# Side-chain size and polarity at a nanobody interface with a polyketide cyclase family protein

A surface that mixes small and branched aliphatic residues with lysine and arginine poses a double problem: a binder must cover the nonpolar atoms while leaving the charges solvated or paired. The site considered here is such a surface, formed by a helix, neighboring strands and loops of a Jatrophihabitans protein from the polyketide cyclase / dehydrase and lipid transport family. The binder is a 120-residue nanobody.

Target sequence: MVHLHHDGIAEAPVAVAFAYIDDPAHVPTWMFGVERFEVRDPATPRGLGAVFDATFHVKPVKLASRVEITQWEQDRLIALTSIKGFSNSSVWRFEPDGPDRTKISVEFSYDLPGGIAGKALGRAVEPVVAMSVRHSDAALRKHIAEHHRAQRG

Starting nanobody: QVQLQESGGGLVQAGGSLRLSCAASGSISSLDIVGWYRQAPGKQRELVAAIVLGDRIEYANSVKGRFTISRDNAANTVYLQMNSLKPEDTAVYYCNVARLGLWGIEADYWGQGTQVTVSS

Predicted complex (target, then binder):
């Protein structure tokens, strides 16, 4: 089990930052390595119990994961846990930092299936995953700020 | 359905060398993980060396610089060259190959192991 944690400031109000991350259509544009992030049940496209199929491409590895939203609190919290494929979980927390800024924190955990053979793969990809998290954070903050500006304009 | 057979183990004096071979019953060229693991009495099985995702090589810190993993896809064989052997290297050595599918490890094959004993 690998654990990653990151905190950062988004230049947008909490409602805007939350709505951006909560929208599955945006995920492939900012989350490094994610090629697809698709709603499985159109009747439940977001919020508690929503399920998504994610395709993750960290060259040369391509993996899929099915994730479910297990906690959802408007403008405060989104938690996802895998139910199939690449094992992972994340908790996204949102805290206002004044009226036009938001502190966003994420706890991300993953483990590759496949027992002992999966451990060799995990060691090989761990540095790439760590770099991907760092790049995703910068992209996320930039995209949220750009999205906020476009909404105001 | 890949069957693996290790060979090349045995008794050797400290400082000596052994070369382990793992013959596969089928093609290993499409397999994403090929590696060697070991298990000493009373210990958990641990990674020794692996070739992952084509040509990325991982070694346990305890063997780095002394052991070399290689593969011959045409011969469907994985090798472990073990130099400067120490009594701490005494274990049963297992060959492992695996395929990474979209939804996880899709195939996972192990040999029966070969004993390596390093005497002081």

All structures and binding changes described here are computed predictions rather than measurements. Residues are numbered sequentially along each chain, not by an antibody scheme. Each variant is made from the running best and compared with it.

## CDR2 and the target helix

Substituting the binder's Tyr59 to Leu is predicted to be neutral for binding. Tyr59 hydrogen-bonds to target Arg123 through its backbone, and leucine keeps that bond, which suggests that the aromatic ring contributes little. The starting design remains the running best.

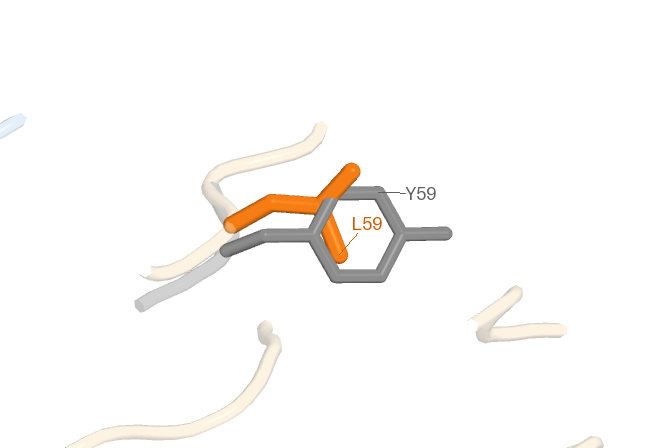
Tyr59 to Leu, with the old side chain gray and the new one orange; target residues, blue in close-ups, are too distant to appear here. Each close-up shows one of several predicted models, with close polar atoms joined by dashes; some don't hold up in repeat predictions, and the text doesn't count them.

The Val52 to Trp variant is predicted to bind less tightly than the running best. Valine rests against Ala120, Leu121 and Ala124 of the target helix, whereas tryptophan cannot be placed reliably. The indole may be too large for this space, and valine stays.

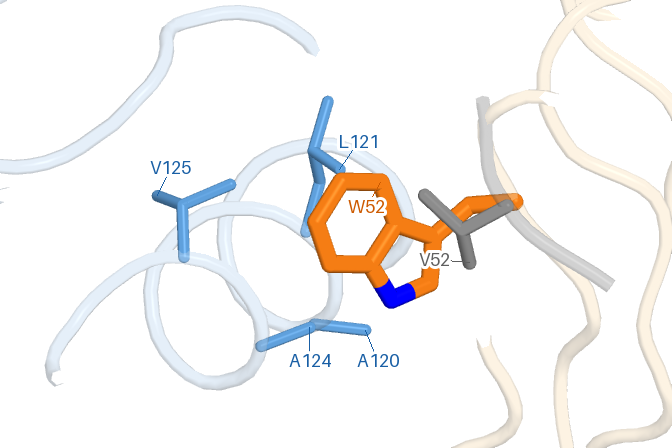
Val52 to Trp, with target Ala120, Leu121, Ala124 and Val125.

With Tyr59 to Gln, modelled binding is on par with the running best. The backbone bond to target Arg123 again survives. Binder Leu53 and Leu100 lose contact with target Val61, and binder Arg56 loses its hydrogen bond to the backbone of target Ala124, all without evident cost.

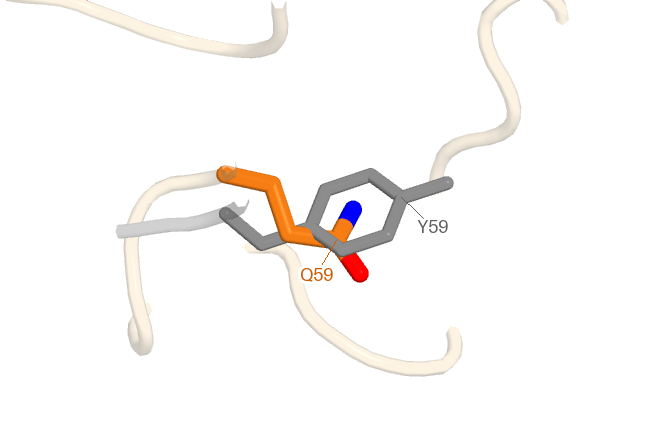
Tyr59 to Gln, with no target residue near enough to draw.

Tyr59 to Trp has a neutral computed effect. The same backbone bond to target Arg123 thus persists with aliphatic, polar and large aromatic replacements, as expected of a contact that needs no particular side chain. Tyrosine is retained.

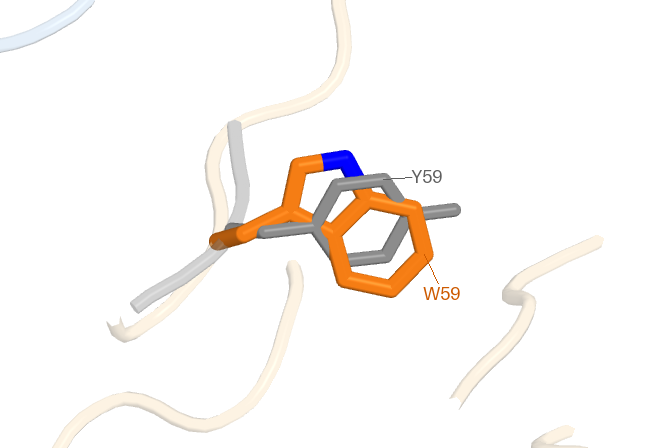
Tyr59 to Trp, with no target residue within drawing range.

## CDR3 and the target strands

The Leu100 to Gln variant is expected to bind about as tightly as the running best. Leucine touches target Val61, Leu63 and Leu121, while glutamine keeps only Leu63. Binder Ile33 now reaches target Leu121, and binder Leu31 replaces Leu53 against target Pro60. These adjustments may offset the loss, but the substitution is not carried forward.

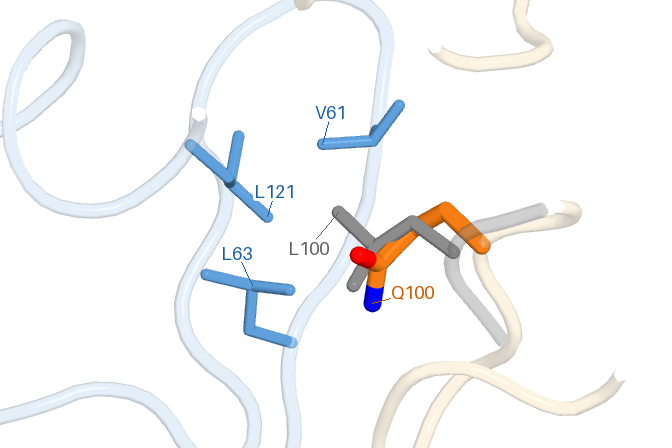
Leu100 to Gln, with target Val61, Leu63 and Leu121.

Trp103 to Asn gives a complex predicted to be far looser than that of the running best. Tryptophan spans target Ala64, Ser65, Lys84 and Gly85, and asparagine finds no well-defined position. A small amide probably cannot replace a broad ring that covers two segments of the target chain at once, so tryptophan stays.

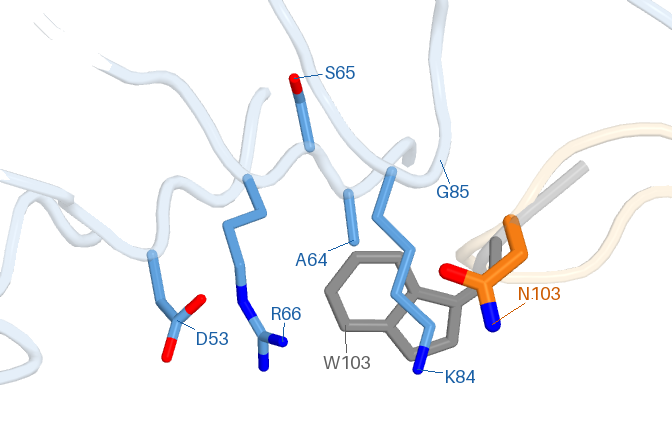
Trp103 to Asn, with target Asp53, Ala64, Ser65, Arg66, Lys84 and Gly85.

## CDR1 and CDR3 around the start of the helix

Ile33 to Tyr, in CDR1, is predicted to be unfavorable for binding. Isoleucine only grazes target Ala117, Ala120 and Leu121, and tyrosine lies against all three. However, binder Val52 loses target Ala120, and binder Arg56 and Glu58 lose their packing against target Ala124. The ring seems to win its own contacts by holding CDR2 away from the helix, and it is not kept.

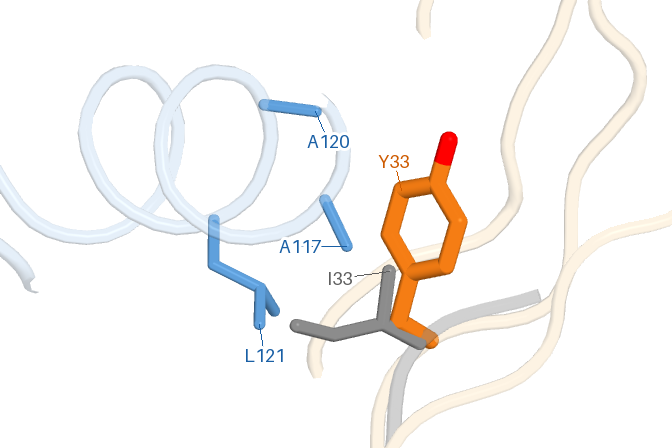
Ile33 to Tyr, with target Ala117, Ala120 and Leu121.

The Leu31 to Phe variant, also in CDR1, is modelled as binding about as tightly as the running best. Neither side chain makes a lasting contact with the target, so the added nonpolar surface apparently has nothing to cover.

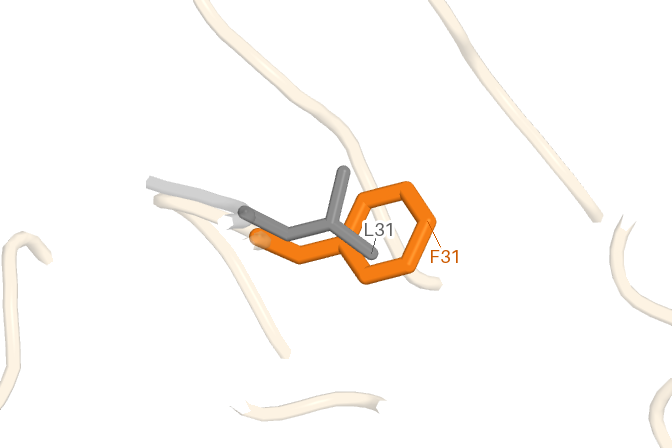
Leu31 to Phe, with no target residue close enough to show.

With Asp108 to Tyr, in CDR3, computed binding is looser than that of the running best. Aspartate just brushes target Ala117, tyrosine has no persistent partner, and binder Ile105 gains a contact with that alanine. These contacts do not explain the decline. The starting design is still the running best.

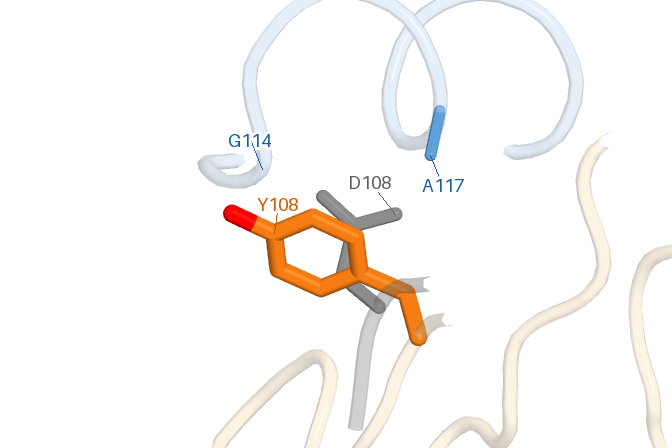
Asp108 to Tyr, with target Gly114 and Ala117.

Ile33 to Thr is predicted to favor binding, and this variant becomes the running best. Where isoleucine made only glancing contacts, threonine sits against target Ile116 and Ala120, and the nanobody shifts on the target. Binder Leu47, in the framework, moves from target Ala120 to Ile116 and Lys119, and binder Leu31 reaches target Pro60. In exchange, binder Arg45 leaves target Ile116 and binder Val52 leaves target Ala120. Taken with the tyrosine result, this suggests that less bulk at position 33 lets the helix seat more comfortably.

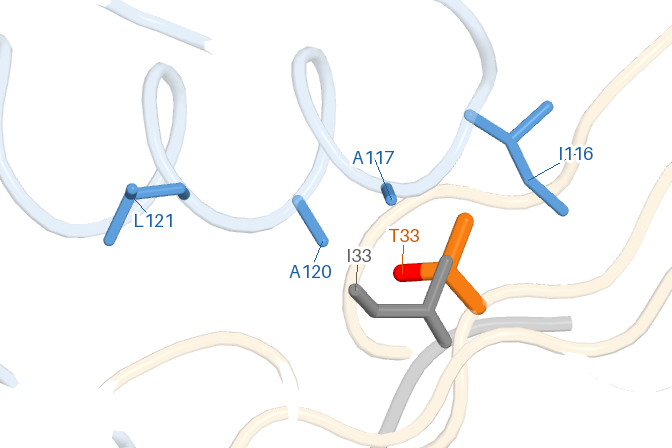
Ile33 to Thr, with target Ile116, Ala117, Ala120 and Leu121.

The Ile105 to Lys variant, in CDR3, is predicted to bind far less tightly than the running best, which now carries Thr33. Both side chains touch target Ala117, but the CDR2 contacts rearrange: binder Val52 trades target Lys119 for Ala120, and binder Leu53 trades target Arg123 and Ala124 for Pro60. A plausible cost is the partial desolvation of a charge beside a nonpolar patch. Isoleucine stays.

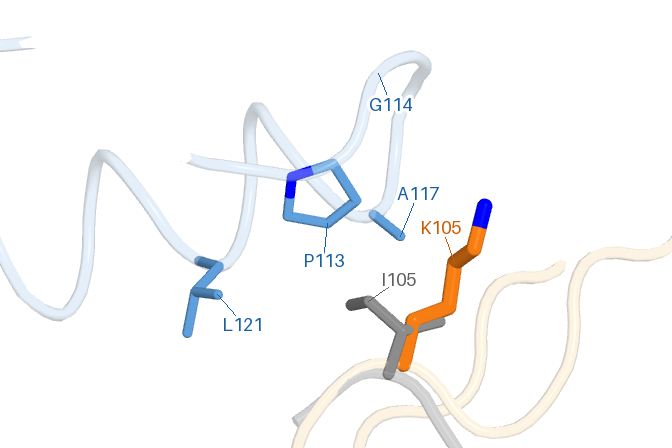
Ile105 to Lys, with target Pro113, Gly114, Ala117 and Leu121.

Leu31 to Ile leaves expected binding on par with the running best. Either isomer contacts target Pro60. Binder Leu53 also gains that proline, binder Leu100 exchanges target Leu63 for Ala120, and binder Glu58 loses its packing against target Lys119. The changes appear to balance, and leucine is retained.

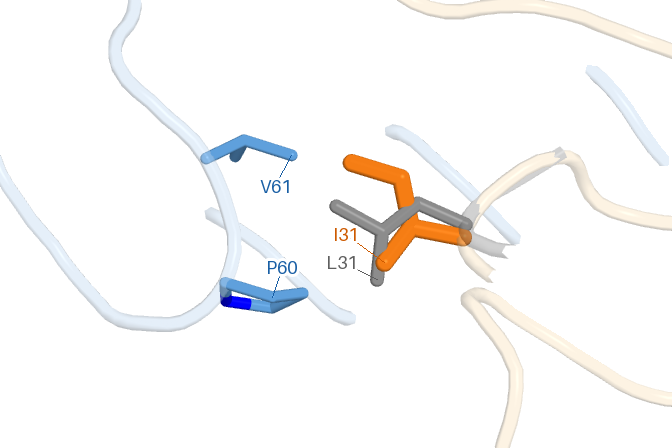
Leu31 to Ile, with target Pro60 and Val61.

## The helix face around target Ala120

Val52 to Ile has a favorable predicted effect and joins Thr33 in the running best. In the shifted arrangement, valine contacts target Lys119 and Arg123; isoleucine keeps both and adds Ala120. Binder Leu100 and Glu58 change contacts just as they do in the neutral Leu31 to Ile variant, which points to the added carbon at position 52 as the likely source of the gain. A modest extension seems to fit here, whereas tryptophan, tried before the shift, was probably too much.

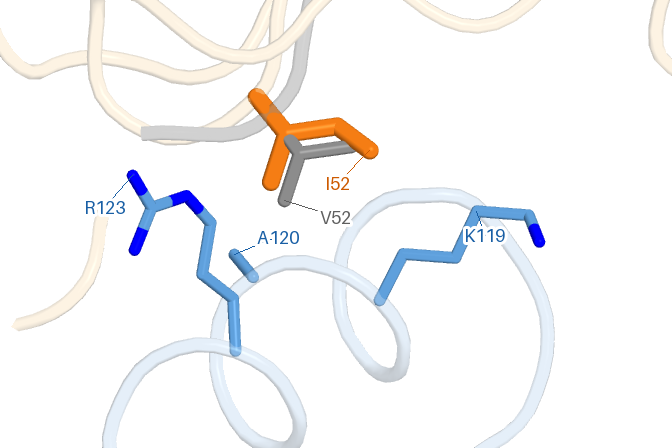
Val52 to Ile, with target Lys119, Ala120 and Arg123.

The Thr33 to Ser variant is computed to bind about as tightly as this new running best. Serine only skims target Ile116 and Ala120, but binder Ala50 gains a contact with Ile116. Small size, perhaps with the shared hydroxyl, therefore seems more important than threonine's methyl group. Threonine is kept.

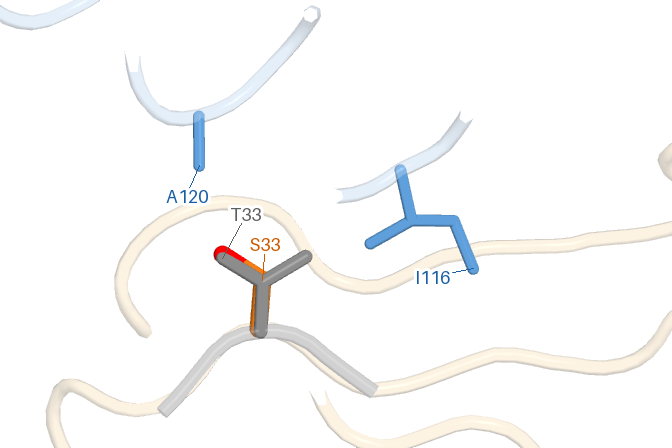
Thr33 to Ser, with target Ile116 and Ala120.

With Leu53 to Ala, in CDR2, predicted binding is far looser than that of the running best. Leucine bridges the target's loop residue Pro60 and its helical Ala120, Arg123 and Ala124, while alanine holds no stable contact. A methyl group is presumably too short to fill the space between loop and helix, and leucine stays.

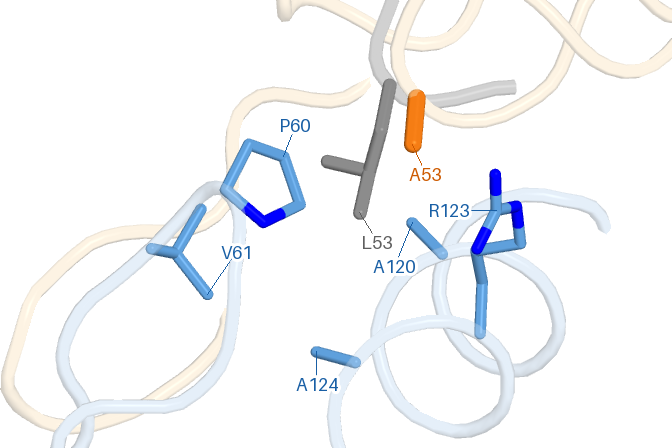
Leu53 to Ala, with target Pro60, Val61, Ala120, Arg123 and Ala124.

## The strand surface around target Arg66

Trp103 to Asp is predicted to be strongly unfavorable for binding. In the running best, tryptophan covers target Ala64, Ser65, Arg66, Lys84 and Gly85. Aspartate keeps only Gly85, and a new contact between binder Leu100 and target Val61 does not compensate. Although the patch is basic, the carboxylate forms no salt bridge. Together with the asparagine result, this implies that broad coverage matters more here than a short polar or oppositely charged group.

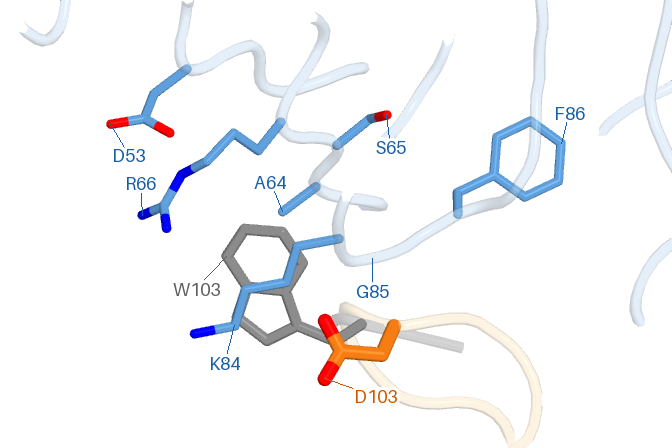
Trp103 to Asp, with target residues including Ala64, Ser65, Arg66, Lys84 and Gly85.

## The interface as a whole

The best design overall carries Ile33 to Thr and Val52 to Ile. It is predicted to bind far better than the starting nanobody, although confidence in its modelled interface is only moderate.

Final nanobody: QVQLQESGGGLVQAGGSLRLSCAASGSISSLDTVGWYRQAPGKQRELVAAIILGDRIEYANSVKGRFTISRDNAANTVYLQMNSLKPEDTAVYYCNVARLGLWGIEADYWGQGTQVTVSS

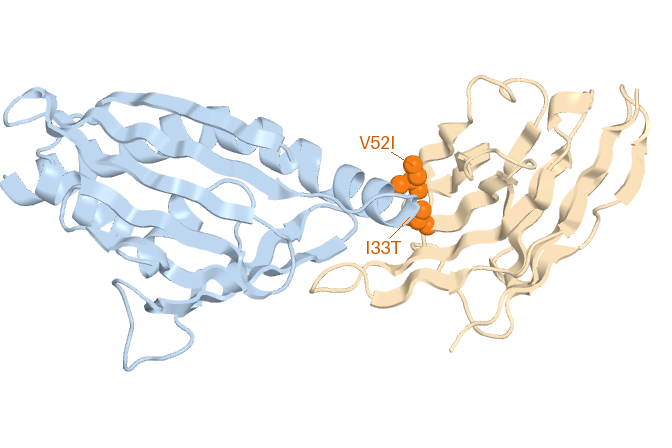
The final complex, with the target pale blue, the binder pale orange and the side chains of binder Thr33 and Ile52 as orange spheres.

The predictions favor a binder that engages helix and strands together. On the helix, they favor a small residue, threonine or serine, at binder position 33, isoleucine at 52, and a side chain with leucine's reach at 53. Binder Ile105 supplies a nonpolar partner for target Pro113 and Ala117. On the strands, they favor the broad aromatic ring of binder Trp103.

The final model also has hydrogen bonds from binder Tyr37 and Leu102 to the backbone of target Ile116 and Ala64, and salt bridges from binder Asp55 and Glu58 to target Arg123 and Lys119, respectively, though no variant tests these residues. Binder positions 31, 59 and 100 tolerate the substitutions tried without improving. The changes to avoid, by these predictions, are bulky aromatics at 33 and 52, tyrosine at 108, lysine at 105, and short side chains at 53 and 103.